# Nanobody side chains at an AsnC family protein surface

The target, an AsnC family protein from Jannaschia, presents a site where charged and nonpolar groups lie side by side. A helix mixes alanine and leucine with lysine and glutamate, next to a loop and exposed strand backbone. A binder has to cover the nonpolar surface without leaving nearby charges unpartnered.

Target sequence: MNCVFVQIRCKPATAYKVAEAIALREIHSELYSTSGEYDLLVKLYIPKDKDVGLYINDNLLDIEGIERTLTTLTFRTF

Starting nanobody (VHH): QVQLAESGGGLVQAGGSLRLSCAASGRTSGFYPNGWFRQAPGKERDFVAGIMSVDGETYYADSVKGRFTITRDNYKNTLYLQMDSLKPEDTAVYYCKGYEWDRSDGKIRDVWGQGTLVTVSS

Predicted starting complex, target first:
């Protein structure tokens, strides 16, 4: 499994709806509300045989209310 | 702390019906049970049905669409699953799930019930 973080910027007044949709889909290991340019932070574990971009597109990006995302790949844990 | 408790499971013949309930207890302010999942022996837990607290929109797995109906009583903070036209392949432990928002660290945490067994005999 590859560990990936996704920051999500939501359209105005949609962050709770987007967060609830993510929670219902059960694709996250952790989910946070955040301050700043982005509204949510999602920690995911992605199967190593899957393309990270396609996996996120297929499992996350069709949720209504998402305006923009920033994906951070990880290489190792300390 | 919120706890979820499922009830209404049991043994039923194929073609029959059951209604599951999921009650929230404890510190329930701002908490909403919103989904049903099931786990058959030796299989992963699968999504069954969900209802969005924001707008009441419902979602169903293809395998149960048209047979199962999810509802929520906002006054009782109770989630229901009406299961009609039951089939042997619906045999599983059924779990309800909700989420809570921990404002102290911003984390949105899943809360799971302990499950209720549904057995559908042929």

Numbering is sequential along each chain, rather than by an antibody scheme. All structures and binding outcomes here are computed, not measured. Each mutant is built on the baseline, the best design so far, and compared with it. Residues belong to the binder unless marked as the target's.

## 1. Lys97 to Arg, Tyr99 to Arg

Under these two CDR3 swaps, predicted affinity goes down. In the baseline, Lys97 forms a salt bridge with target Glu26 and hydrogen-bonds to the backbone of target Ala23. Tyr99 lies against that alanine and hydrogen-bonds to target Glu20. The mutant cannot be placed reliably, so positive charge alone seems not to replace these fits. The baseline stays.

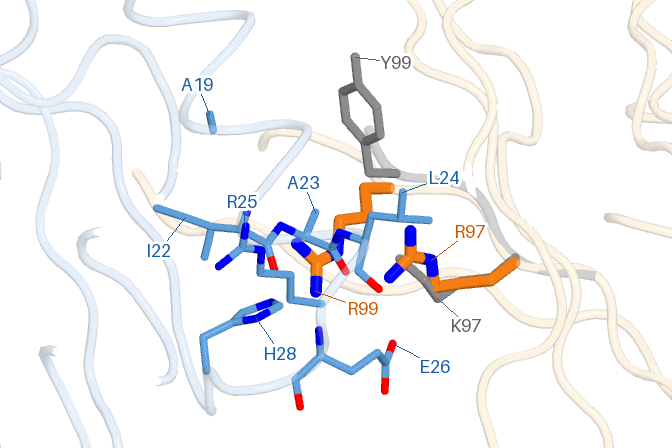
Lys97 to Arg and Tyr99 to Arg overlaid on the earlier pose near target Ala23 and Glu26, with old side chains gray, new ones orange and target residues blue. These views use one predicted model apiece and draw its polar contacts as dashes; the text goes by what most predictions agree on, which may be fewer bonds.

## 2. Ile108 to Leu

With Leu108 introduced, modelled affinity rises. Both residues pair backbones with target Leu31 and pack against it, but leucine also reaches target Ala23. Branching one carbon farther out probably suits this nonpolar patch. Trp101 also gains contact with target Tyr32. Leu108 joins the baseline.

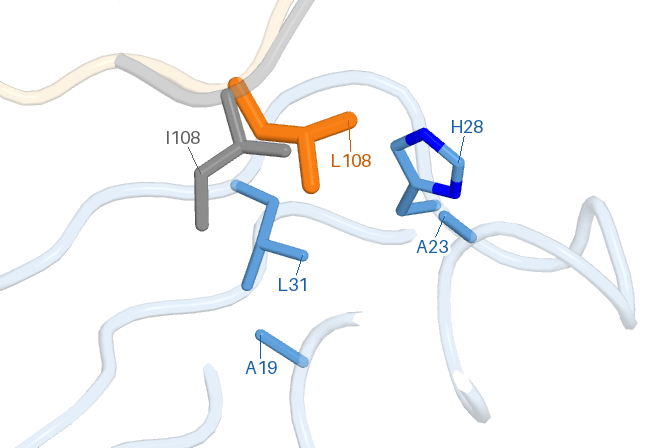
Ile108 to Leu beside target Ala23 and Leu31.

## 3. Tyr32 to Gly, Leu108 to Ile

This mutant shows diminished predicted binding. In CDR1, Tyr32 only grazes target Glu20, and glycine makes no lasting contact. Ile108 gives up target Ala23, and Tyr99 loses its hydrogen bond to target Glu20, although Asn34 gains one. Either swap could contribute, and neither is kept.

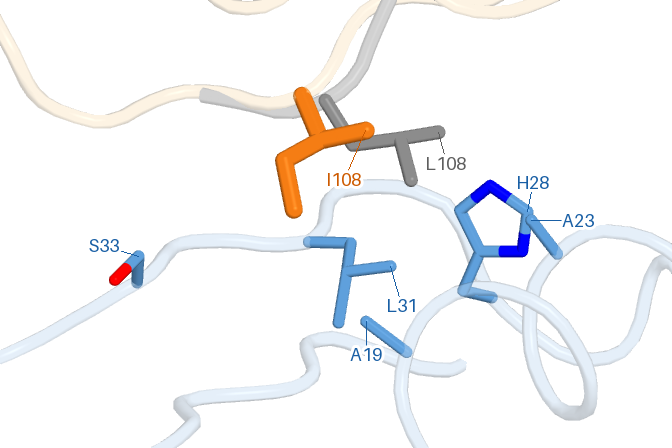
Leu108 to Ile near target Ala23 and Leu31.

## 4. Glu100 to Trp

The Trp100 variant is predicted to bind more strongly than the baseline. Neither residue at this CDR3 position keeps contact with the target, though Asn34 gains a hydrogen bond to target Glu20. The benefit may be indirect, through loop shape or the removal of negative charge near an acidic site. Trp100 is carried forward.

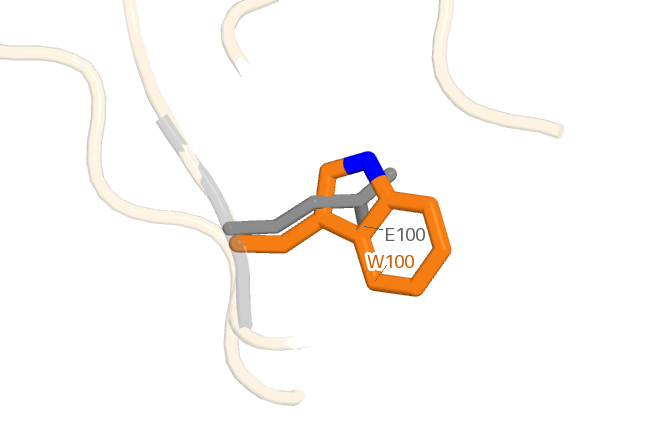
Glu100 to Trp, with no target residue close enough to draw.

## 5. Tyr99 to Glu

Under this swap, computed affinity drops sharply. Tyrosine both packs against target Glu20 and hydrogen-bonds to it. Glutamate removes the ring and hydroxyl and would put one carboxylate near another, a plausible reason that no dependable pose emerges. Tyr99 stays.

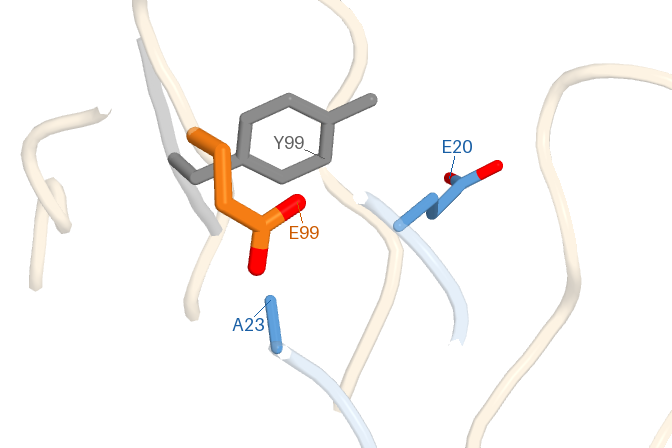
Tyr99 to Glu near target Glu20 and Ala23.

## 6. Trp101 to Phe, Lys107 to Asn

With these swaps introduced, predicted affinity falls steeply. Trp101 spans the target's helix and strand, touching its Tyr16, Ala19, Tyr32 and Ser33, while Lys107 lies along target Glu30 and Tyr32. Both replacements are smaller and may cover too little surface, but the mutant has no trustworthy pose to inspect. Both are dropped.

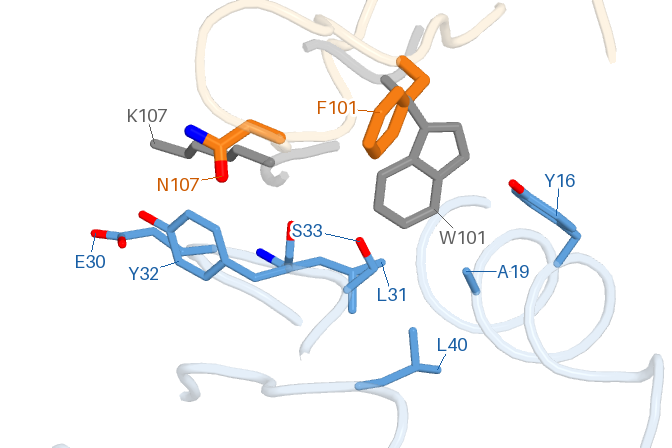
Trp101 to Phe and Lys107 to Asn near target Tyr16, Ala19, Glu30 and Tyr32.

## 7. Asn34 to Leu, Asp110 to Glu

In this mutant, modelled binding is enhanced. Leu34 trades a hydrogen bond to target Glu20 for packing across target Glu20, Ala23 and Leu24, which seems to suit this partly nonpolar helix face. Phe37 gains target Leu24, while Leu108 loses target Ala23. Asp110 hydrogen-bonds to target His28, whereas Glu110 only brushes it and target Ala23. The pair enters the baseline, with their separate shares unresolved.

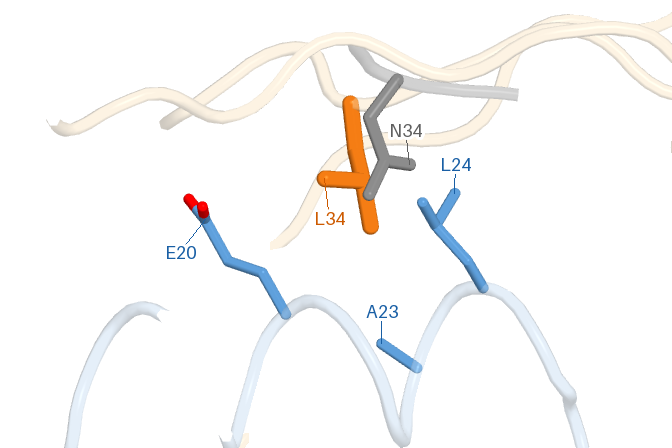
Asn34 to Leu beside target Glu20, Ala23 and Leu24.

## 8. Met52 to Leu, Glu110 to Tyr

This variant is expected to bind far less strongly than the baseline. In CDR2, Met52 lies across target Lys17, Glu20 and Ala21, and the shorter leucine misses the alanine. Tyr110 makes more contact than glutamate, packing against target Ala23 and His28 and hydrogen-bonding to the latter. The contacts do not explain so large a loss. Neither swap is retained.

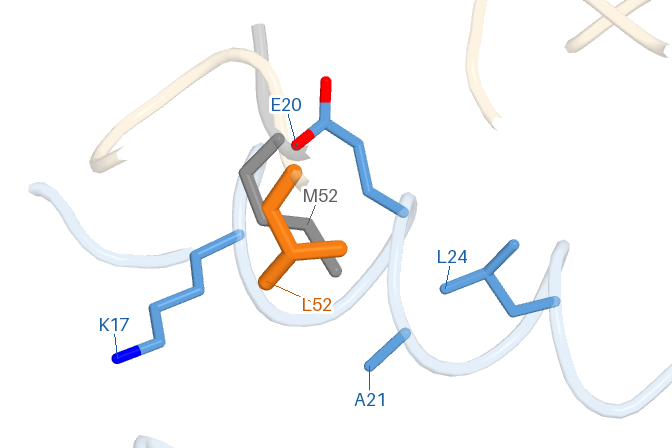
Met52 to Leu beside target Lys17, Glu20 and Ala21.

## 9. Ser53 to Asn, Tyr99 to Asp

Under these swaps, predicted affinity goes down heavily. Ser53 hydrogen-bonds to target Glu20 through both backbone and side chain, and Tyr99 holds the same glutamate. No reliable pose remains. Aspartate probably shares the problems of glutamate at 99, so the effect of Asn53 cannot be read separately. The baseline is unchanged.

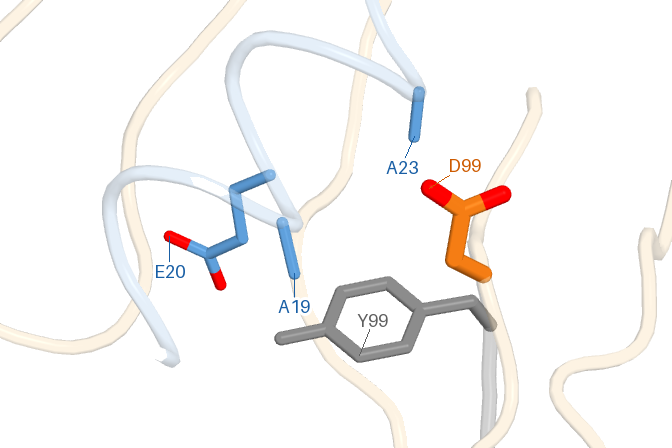
Tyr99 to Asp overlaid on the earlier pose near target Glu20 and Ala23.

## 10. Met52 to Arg, Lys107 to Phe

With this pair introduced, computed affinity plummets, and the complex cannot be modelled with confidence. Arg52 would replace methionine's neutral cover with a positive charge near target Lys17. Phe107 would remove a flexible, positive chain from beside target Glu30. Either could be responsible, and both are discarded.

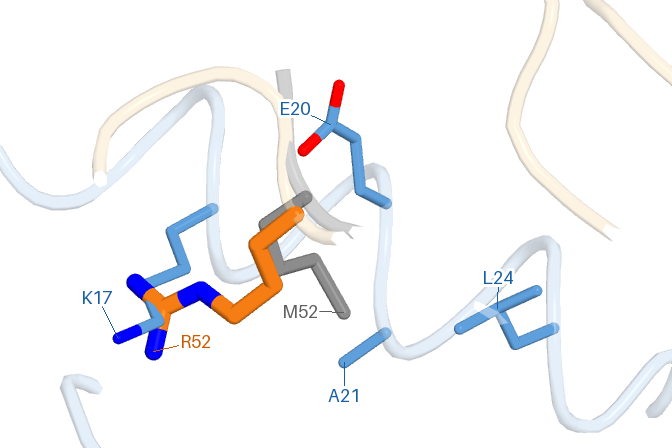
Met52 to Arg overlaid on the earlier pose near target Lys17, Glu20 and Ala21.

## 11. Tyr32 to Gly

Here predicted binding is diminished. Neither residue at binder position 32 holds a steady target contact, yet the interface shifts. Phe37 and Phe47 lose target Leu24, and Glu57 loses its salt bridge to target Lys17, while Tyr59 and Tyr99 gain contacts. Glycine may loosen CDR1 and unsettle its neighbors. The tyrosine stays.

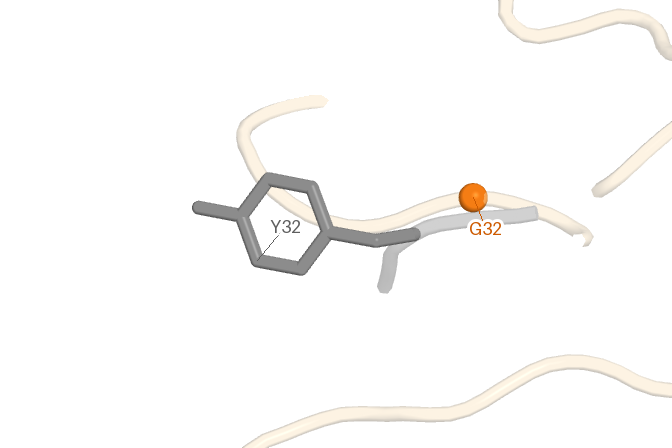
Binder Tyr32 to Gly, with no target residue close enough to draw.

## 12. Gly50 to Asn, Lys97 to His

This variant is predicted to bind much less strongly than the baseline, and its placement is uncertain. Gly50 just touches target Leu24, where a side chain may not fit. Histidine is shorter than lysine and mostly neutral, so it is unlikely to reproduce the links to target Ala23 and Glu26. Neither swap is kept.

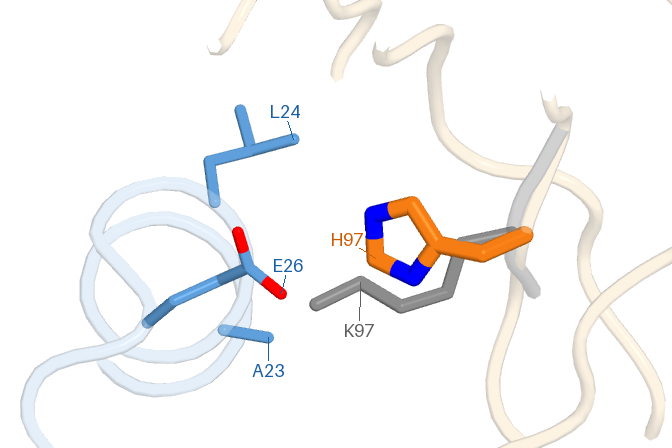
Lys97 to His overlaid on the earlier pose near target Ala23 and Glu26.

## 13. Gly50 to Tyr, Ser53 to Tyr

Under these swaps, modelled affinity goes far down. Large rings replace two small CDR2 residues that sit by target Leu24 and Glu20. Crowding is plausible, though there is no credible pose to confirm it. The baseline stands.

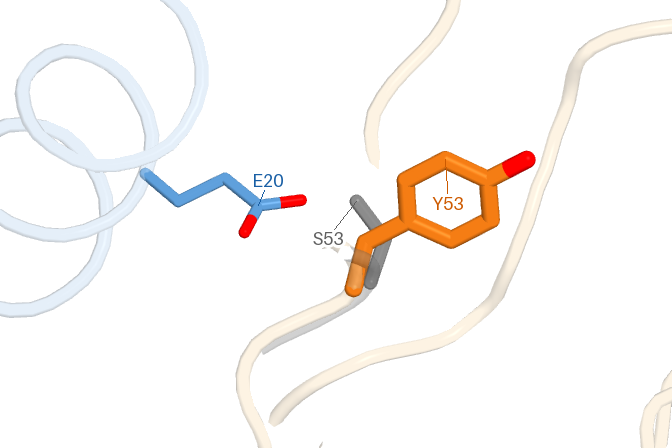
Ser53 to Tyr overlaid on the earlier pose near target Glu20.

## 14. Leu34 to Trp, Ser53 to Ala

With these swaps introduced, predicted affinity falls sharply, again without a dependable pose. Tryptophan may be too large for leucine's place on the target helix, and alanine lacks the hydroxyl that Ser53 offers target Glu20. The two effects cannot be separated, and both swaps are dropped.

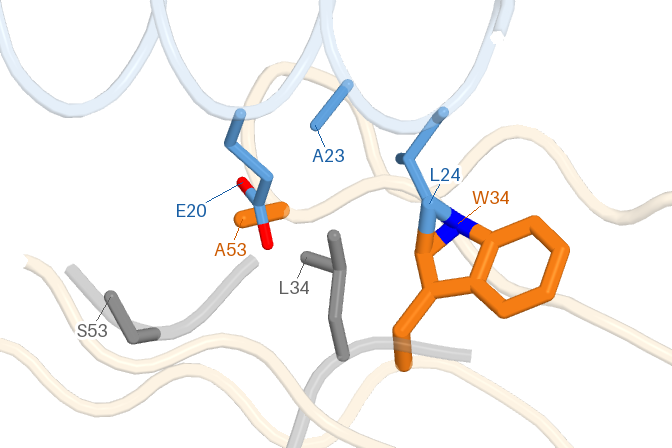
Leu34 to Trp and Ser53 to Ala near target Glu20, Ala23 and Leu24.

## 15. Pro33 to Ile, Lys107 to Arg

This mutant shows enhanced computed binding. Position 33 has no steady target contact before or after. Arg107 keeps lysine's positive charge and its packing against target Glu30 and Tyr32, while Trp101 loses target Tyr16. These contacts leave the gain unexplained, and both swaps are carried forward together.

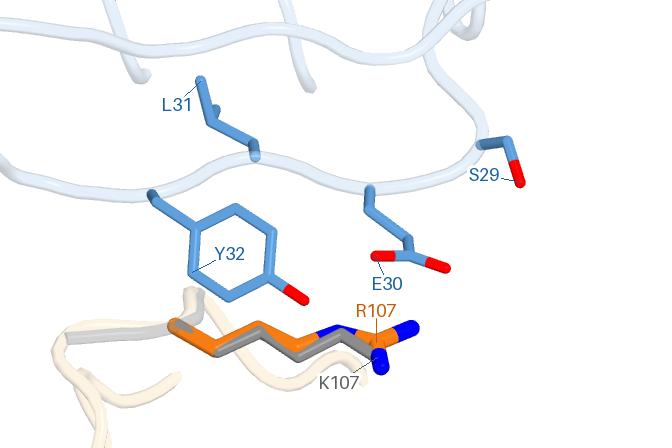
Lys107 to Arg beside target Glu30 and Tyr32.

## 16. Glu110 to Asp

The Asp110 variant is expected to bind less strongly than the baseline. In this setting both acids hydrogen-bond to target His28, but aspartate also sits close to the like charge of target Glu26. Glutamate's extra length probably lets it avoid that repulsion. Elsewhere, Met52 loses target Lys17, while Val54 and Trp101 gain target Tyr16. Glu110 stays.

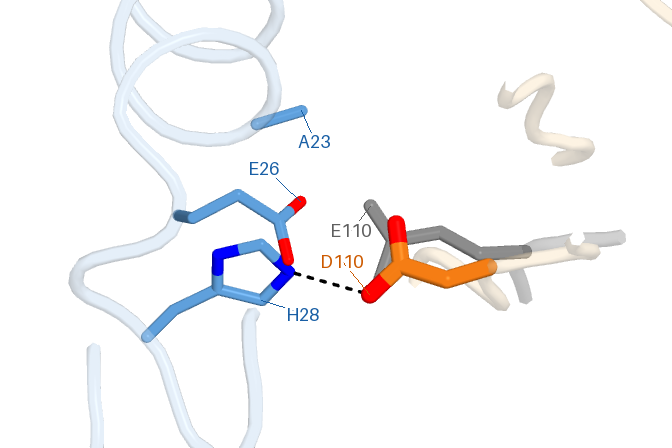
Glu110 to Asp near target Glu26 and His28.

## 17. Asp105 to Trp

Under this CDR3 swap, predicted affinity goes down steeply. Both residues merely skim target Tyr32, so the contacts offer no explanation. Aspartate may help shape the loop. Asp105 stays.

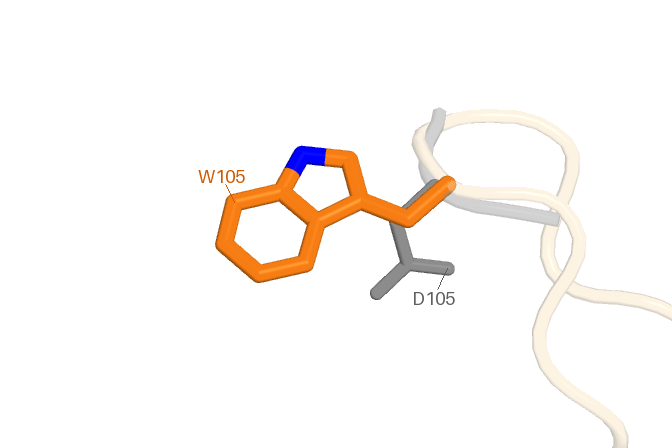
Asp105 to Trp, with no target residue close enough to draw.

## The resulting design

The best design is mutant 15, carrying Ile33, Leu34, Trp100, Arg107, Leu108 and Glu110. It has a confidently modelled interface and is predicted to bind far better than the starting nanobody.

Final sequence: QVQLAESGGGLVQAGGSLRLSCAASGRTSGFYILGWFRQAPGKERDFVAGIMSVDGETYYADSVKGRFTITRDNYKNTLYLQMDSLKPEDTAVYYCKGYWWDRSDGRLREVWGQGTLVTVSS

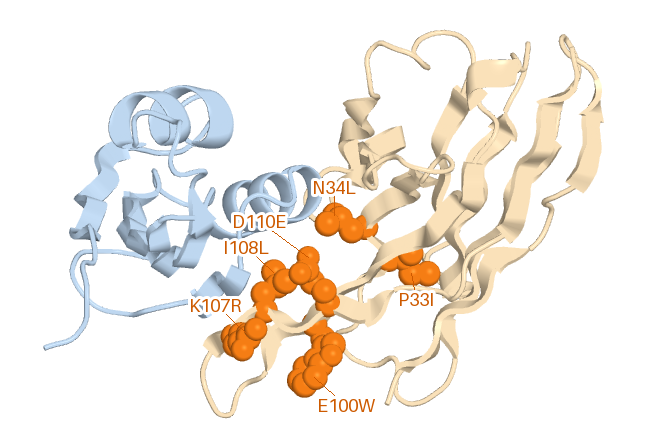
The final complex, with the target pale blue, the binder pale orange and side chains that differ from the start as orange spheres.

## What this target wants

On the target's helix, the predictions favor hydroxyl donors at Ser53 and Tyr99 for target Glu20, and acids at Asp55 and Glu57 for target Lys17. Leu34, Met52, Phe37 and Phe47 give nonpolar cover around target Leu24, and Lys97 donates a hydrogen bond to the backbone of target Ala23.

Along the strand, Gly106 and Leu108 pair backbones with target Ser33 and Leu31. The favored side chains are a broad ring at 101, a long positive chain at 107 and leucine at 108. At the target's loop, Glu110 reaches its His28, while framework Arg45 forms a salt bridge with its Glu26 and Trp112 packs against that glutamate.

The predictions argue against an acid at 99, aspartate at 110, glycine at 32 and tryptophan at 105. Enlarging 50, replacing 52, 53 or 97, and shrinking 101 also look unfavorable, but that evidence comes only from paired swaps. Positions without direct contact deserve attention too, since tryptophan is favored over glutamate at 100.